Target, a Bacteroidota histidine kinase or one domain of it: MDEDSLKYASINEGIDSAMIIISNQLGNIKVVKNYSTLPLIECYPGKLNQVFLNILSNAIFAIDKSFDKRPGGQITITTCLHQANYVEIIIEDNGIGMDEDTRNKIFNPFFTTKEVGEGTGLGMSISHTIIMKHNGIIQIKSSPGDGARFIINLPLRQDTPT

Starting design, an 82-residue minibinder: SKKLAAFQKKLNKIAKRFIKALKAGDEKEMKKMLKAIKKLRKAFNKTFAKQAKELFVRFLRTEIENVEELLEKWFNQWKAAQ

Co-folded model of the target and the binder:
Amino acid sequence: MDEDSLKYASINEGIDSAMIIISNQLGNIKVVKNYSTLPLIECYPGKLNQVFLNILSNAIFAIDKSFDKRPGGQITITTCLHQANYVEIIIEDNGIGMDEDTRNKIFNPFFTTKEVGEGTGLGMSISHTIIMKHNGIIQIKSSPGDGARFIINLPLRQDTPT
Amino acid sequence: SKKLAAFQKKLNKIAKRFIKALKAGDEKEMKKMLKAIKKLRKAFNKTFAKQAKELFVRFLRTEIENVEELLEKWFNQWKAAQ
Repeated sequence: MDEDSLKYASINEGIDSAMIIISNQLGNIKVVKNYSTLPLIECYPGKLNQVFLNILSNAIFAIDKSFDKRPGGQITITTCLHQANYVEIIIEDNGIGMDEDTRNKIFNPFFTTKEVGEGTGLGMSISHTIIMKHNGIIQIKSSPGDGARFIINLPLRQDTPT
Repeated sequence: SKKLAAFQKKLNKIAKRFIKALKAGDEKEMKKMLKAIKKLRKAFNKTFAKQAKELFVRFLRTEIENVEELLEKWFNQWKAAQ
């Protein structure tokens, strides 16, 4: 009876854990990490780490479609404090990007049946649900040929207002 | 490992069949896939009990759990809308 529990955890370490999972898929992809020093964040770490994995997996797929394993693909990961009580996580790739229709529907499971790269095809829907569970926001900036930038904002704590 | 890949493939298949059933309004198939993912989660935990703390095992276990939770949520929402 092992239940996922809310606890304080390192976002930067969680991203690095997801990076280990996909490390054998990187090939010639360059990874740039721009980590700020962050406080521990009140979260479900296993769930958030899955969000990072899902986004990174999409980034690799998009880069491979554009570069076909040749050098030139890049993933940039940026973390910083944002406003008074939020952390911001940006995961950006220079892959094939997304058109407006795909971008507007990527989090809505009822309008996508195609697999996005590999896996269940549900990675972005699950990621959206997890970010909402943390009272956060996930946004995408992308256009065809211009890569994709996933922007996550999470509050530092999950305290109930009183 | 080859065992982890096999579980991943089964998870992918269950997710795809559920989404197809959801779009078709096929309650019987949706229920079947909910039973299948519960069975998959239990089999996964049994197979990897001794490796439960390994990073790759933890990530796939979490993915299976998240997919199960999402499918249950969608089924309940679909059923409430009927």

The site combined helices and loops of the target. The binder's third helix lay against the helices, with Leu55, Phe56 and Phe59 gathered around the target's Ile21, and Asn66, Val67 and Leu70 around its Ile126. The binder's first helix met the loop carrying the target's Phe110, Gly119, Thr120 and Leu122. However plausible they seem, all structures and binding effects here were computed, not measured.

Round one made Val67→Phe on the binder, and predicted affinity fell sharply relative to the starting design, the first parent sequence. Valine had packed against the target's Leu122 and Ile126; phenylalanine kept both and also reached Thr120. No lost contact explained the drop, though the ring may have been too bulky for the space.

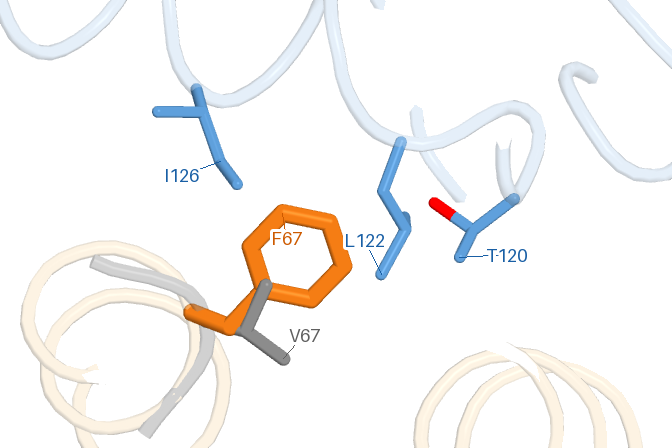
Val67→Phe beside target Thr120, Leu122 and Ile126, with the old side chain gray, the new one orange and target residues blue. The close-ups each come from a single predicted structure, whose polar contacts are dashed; the description keeps to bonds found in a majority of the models.

In round two, Phe59→Val/Glu69→Lys probably left the binder holding the target far less tightly, and no reliable bound structure was predicted. Phe59 had nestled among the target's Ser17, Ala18, Ile21, Asn49 and Leu53, while Glu69 had formed a salt bridge with its Lys47. Valine would fill less of that pocket and lysine would repel Lys47, so either could have been responsible.

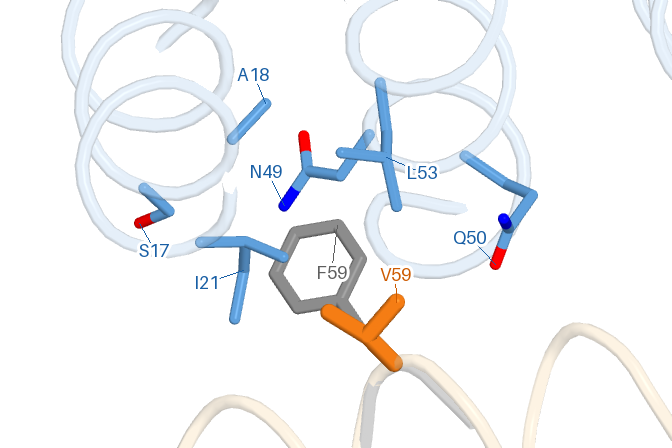
Phe59→Val, laid onto the parent's pose, with target Ser17, Ala18, Ile21, Asn49, Gln50 and Leu53.

After Phe59→Trp/Asn66→His in round three, predicted binding was greatly reduced, again without a dependable pose. Tryptophan may have overfilled the pocket, or histidine may have fitted poorly where Asn66 had hydrogen-bonded to the target's Lys47 and touched its Ile126.

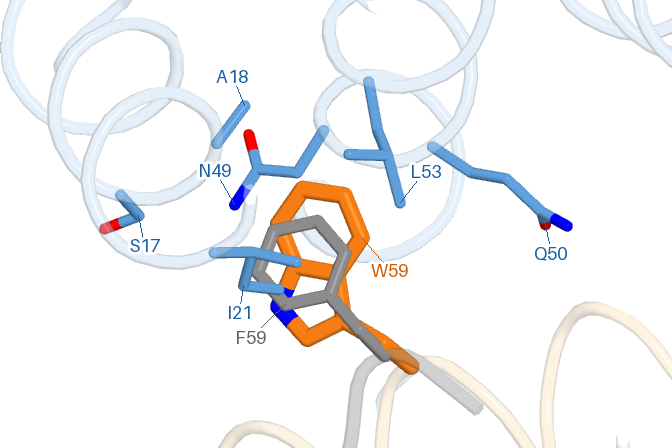
Phe59→Trp with target Ser17, Ala18, Ile21, Asn49, Gln50 and Leu53.

Round four tried Lys16→Arg/Gln51→Asp/Thr62→Asn, and computed affinity roughly matched that of the parent sequence. Binder positions 16 and 51 made no lasting contact before or after. Thr62 had only grazed the target, whereas asparagine packed on its Gly46 and hydrogen-bonded to its Glu3. These contacts brought no net gain, and the edits were dropped.

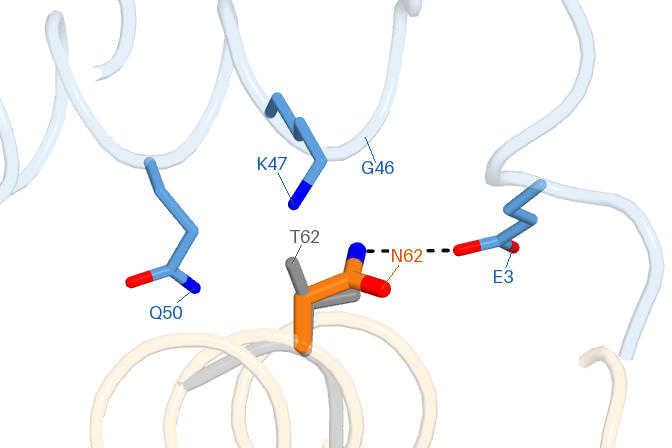
Thr62→Asn with target Glu3, Gly46, Lys47 and Gln50.

Glu69→Pro, in round five, was expected to leave the binder gripping much more weakly, and the model could not place it with confidence. Proline removed the charge that paired with the target's Lys47, but it also lacks the backbone NH that a helix needs. Even this single edit therefore could not separate a lost salt bridge from a distorted helix.

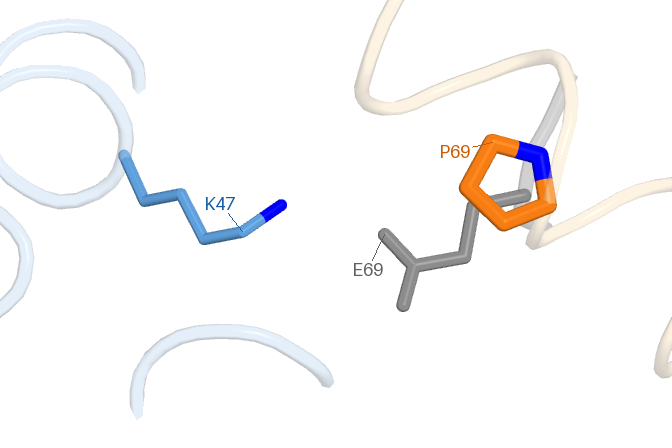
Glu69→Pro, laid onto the parent's pose, with target Lys47.

With Leu70→Gln in round six, predicted binding improved. Leucine had packed against the target's Leu122 and Ile126. Glutamine gave up Leu122, stayed on Ile126 and hydrogen-bonded to Thr129, while the binder's Thr62 settled against the target's Gly46. Glutamine seemed to suit this border between greasy and polar surface, since its methylenes can pack while its amide meets a hydroxyl. The variant became the parent sequence.

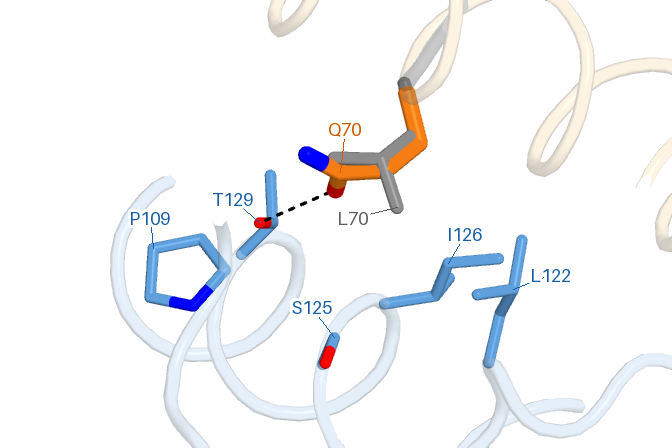
Leu70→Gln with target Pro109, Leu122, Ser125, Ile126 and Thr129.

Round seven placed Glu63→Phe on the binder, and modelled affinity dropped steeply. Glu63 had rested on the target's Gln50 and hydrogen-bonded to it through the binder's backbone. Phenylalanine still touched Gln50 and added Thr120, and the binder's Ile19 gained the target's Phe110, but the hydrogen bond disappeared. Perhaps the ring nudged the helix out of place or suited these polar neighbours badly.

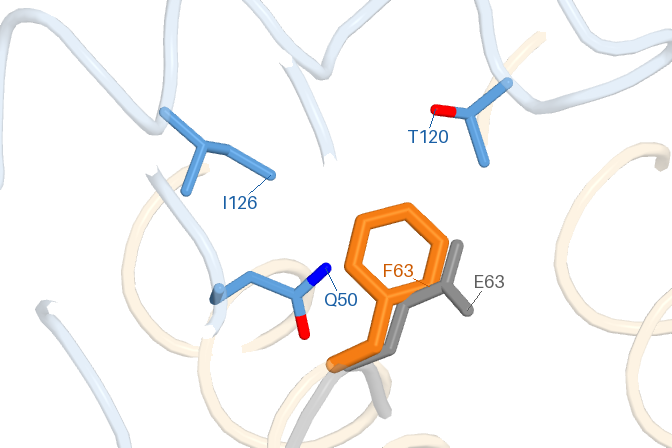
Glu63→Phe with target Gln50, Thr120 and Ile126.

In round eight, Leu22→Val/Glu69→Arg/Gln70→Arg probably loosened binding a great deal, and no trustworthy complex was predicted. Each edit disturbed a contact: Leu22 with the target's Phe110, Glu69 with its Lys47, and Gln70 with its Ile126 and Thr129. Added positive charge near Lys47 was a reasonable suspect, but was not tested alone.

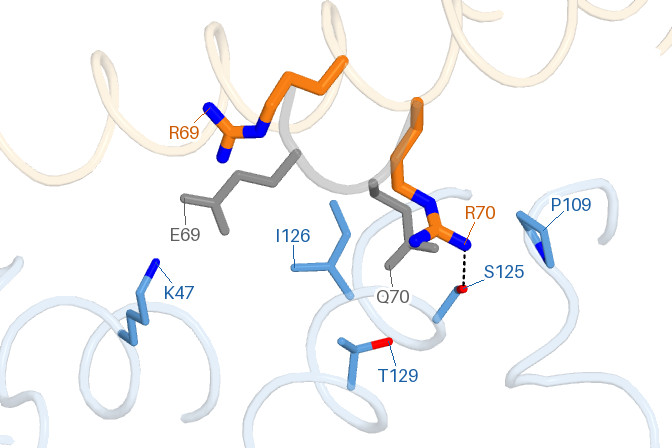
Gln70→Arg and Glu69→Arg with target Lys47, Pro109, Ser125, Ile126 and Thr129.

Following Ala15→Leu/Lys23→Tyr/Gln70→Leu in round nine, computed binding was much reduced and the pose was uncertain. Restoring Leu70 forfeited the hydrogen bond to the target's Thr129, yet the starting design had docked with that leucine. Lys23 had only brushed the target's Thr113, whereas Ala15 had sat against its Thr120 and Leu122, so crowding at position 15 was a plausible further cause.

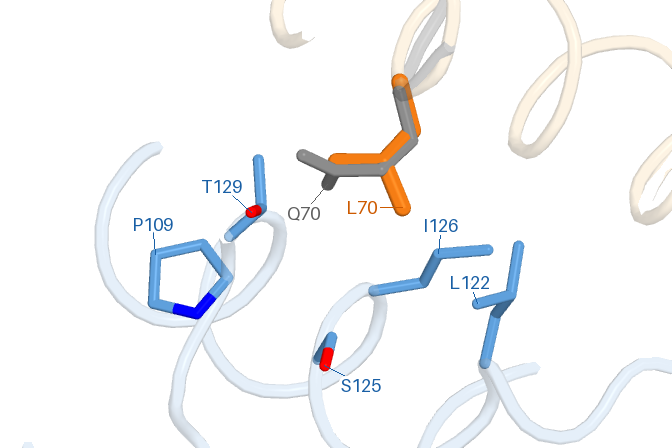
Gln70→Leu, laid onto the parent's pose, with target Pro109, Leu122, Ser125, Ile126 and Thr129.

Round ten introduced Asn12→Lys/Ala15→Met/Asn66→Asp, and predicted affinity decreased severely, with no convincing bound arrangement. Asn12 had lain on the target's Gly119 and Thr120 and hydrogen-bonded to the latter's backbone. Longer side chains at 12 and 15 might have pushed that loop away. Aspartate at 66 could in principle pair with the target's Lys47, but would also put charge beside its hydrophobic Ile126.

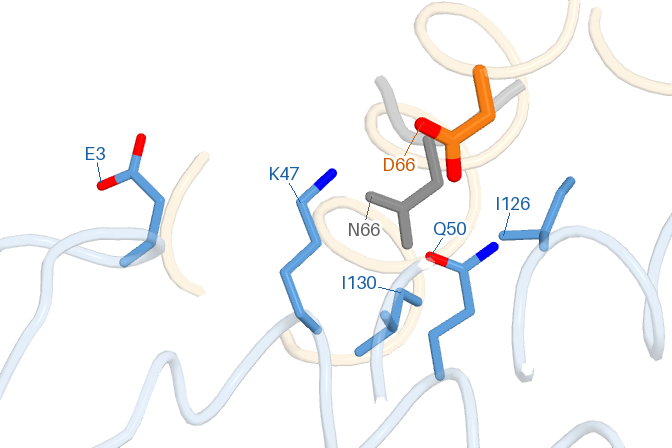
Asn66→Asp with target Glu3, Lys47, Gln50, Ile126 and Ile130.

Lys16→Arg/Trp74→Tyr, in round eleven, was predicted to leave the binder holding the target more tightly. Where lysine had made no stable contact, arginine packed on the target's Thr120 and hydrogen-bonded to the backbone of Glu115, Gly119 and Thr120. A guanidinium group is well shaped to gather a loop's exposed carbonyls. Tyrosine kept tryptophan's contact with the target's Pro109 but lost Leu122 and Ser125. Elsewhere, the binder's Lys73 gained a hydrogen bond to the target's Thr129, and the backbone bond to its Gln50 passed from binder Glu63 to Phe59.

The same arginine had not engaged in round four, so its behaviour apparently depended on the surrounding sequence, and neither edit could take sole credit. Both entered the parent sequence.

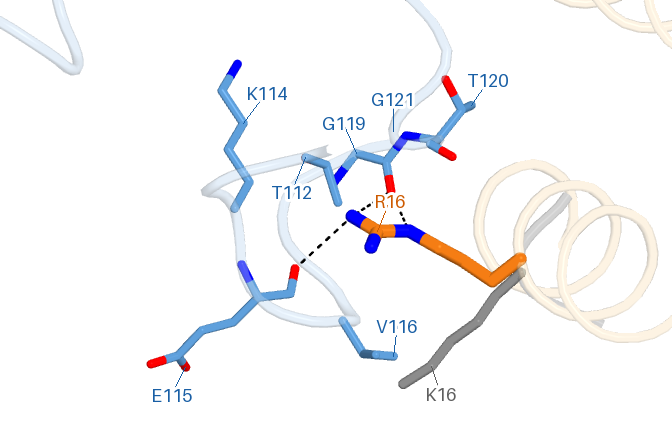
Lys16→Arg with target Thr112, Lys114, Glu115, Val116, Gly119, Thr120 and Gly121.

After Ala15→Leu/Arg16→Leu/Phe56→Leu in round twelve, predicted binding was far weaker and no pose was well supported. Leucine at 16 could not supply arginine's hydrogen bonds, position 15 again grew beside the target's Thr120, and position 56 lost the ring that had rested on its Ile21. Any of these could have contributed.

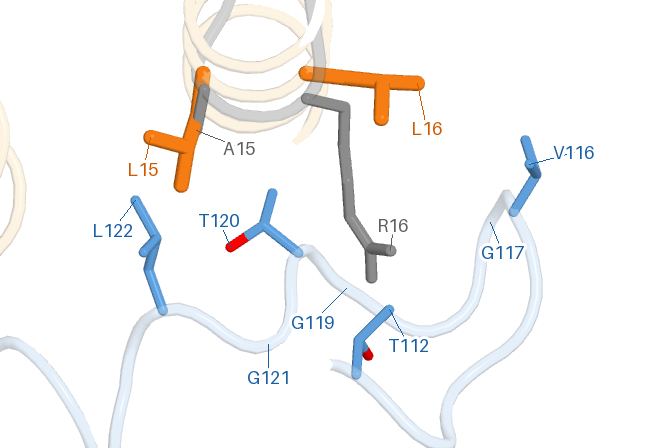
Arg16→Leu and Ala15→Leu with target Thr112, Val116, Gly117, Gly119, Thr120, Gly121 and Leu122.

Round thirteen made Glu65→Pro/Asn66→Val/Glu69→Leu, and computed affinity fell heavily, leaving the placement unresolved. Glu65 had no persistent target contact, but proline there could have kinked the third helix. The other edits removed the hydrogen bond and salt bridge to the target's Lys47. With so much disturbed, the result said little about valine itself.

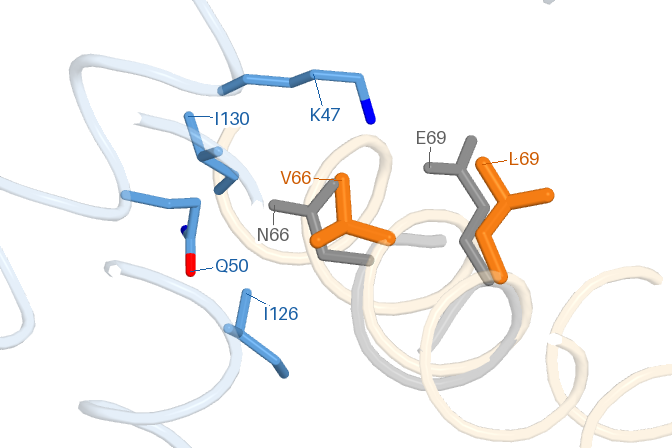
Asn66→Val and Glu69→Leu, laid onto the parent's pose, with target Lys47, Gln50, Ile126 and Ile130.

In round fourteen, Leu60→Lys/Asn66→Leu/Lys73→Met probably tightened binding, according to the prediction. Leu66 gave up asparagine's hydrogen bond but packed against the target's Lys47, Gln50, Ile126 and Ile130. Position 60 stayed clear of the target, and Met73 only skimmed its Thr129, losing lysine's hydrogen bond. The binder's Phe59 also lost its backbone bond to the target's Gln50, and Thr62 lost its packing. Better hydrophobic burial at 66 was the likeliest compensation, although no variant isolated it. All three edits were carried into the parent sequence.

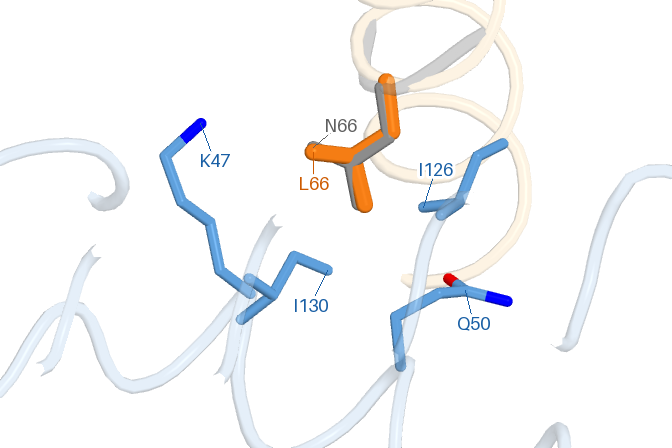
Asn66→Leu with target Lys47, Gln50, Ile126 and Ile130.

With Arg16→Glu/Phe59→Asp in round fifteen, modelled binding was strongly reduced. Arginine's hydrogen bonds to the target loop, by then including the Lys114 backbone, gave way to a glancing touch of glutamate on Val116. Asp59 kept the target's Ile21 and hydrogen-bonded to Gln50, but left Ser17, Ala18, Asn49 and Leu53. Carboxylates presumably suited neither spot, being unable to donate hydrogen bonds to carbonyls or fill a pocket as a ring does.

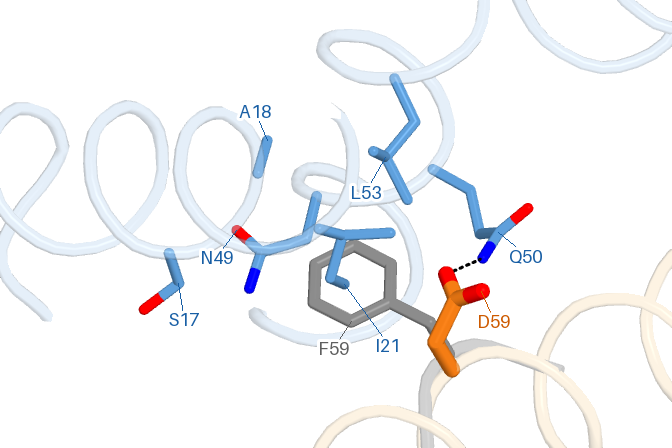
Phe59→Asp with target Ser17, Ala18, Ile21, Asn49, Gln50 and Leu53.

The best design was thus the one from round fourteen, carrying Lys16→Arg/Leu60→Lys/Asn66→Leu/Leu70→Gln/Lys73→Met/Trp74→Tyr. It was predicted to bind far better than the starting design, with a confidently modelled interface.

Final sequence: SKKLAAFQKKLNKIARRFIKALKAGDEKEMKKMLKAIKKLRKAFNKTFAKQAKELFVRFKRTEIELVEEQLEMYFNQWKAAQ

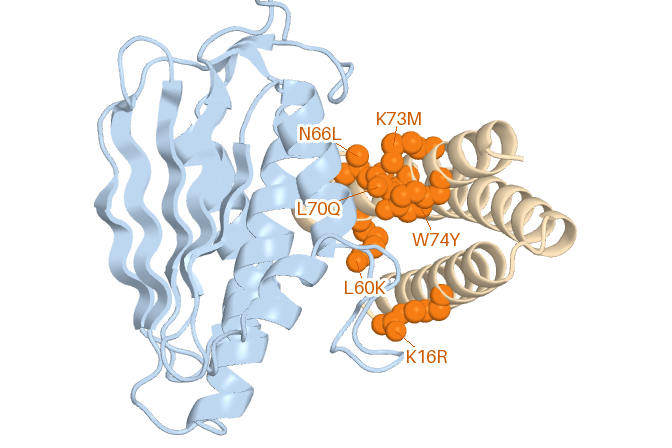
The whole final complex, with the target pale blue, the binder pale orange and side chains differing from the start as orange spheres.

Against the target's helices, the predictions favored phenylalanine at binder position 59, supported by Leu55 and Phe56 around the target's Ile21. Near the target's Ile126 they favored moderate aliphatic side chains, leucine at 66 and valine at 67, with glutamine at 70 reaching its Thr129. The best model also paired binder Glu69 with target Lys47, despite the target's nearby Asp4, and binder Arg61 with target Glu3. Along the target's loop, the preferred design offered backbone hydrogen bonds from Asn12 and Arg16, a small Ala15, and packing from Ile19, Leu22 and Tyr74 over the target's Pro109 and Phe110.

The clearest things to avoid, on single-edit predictions, were phenylalanine at binder position 63 or 67 and proline at 69. Enlarging Ala15, replacing Arg16 or Phe59, and reversing the charge at 69 also accompanied large predicted losses, though always alongside other edits.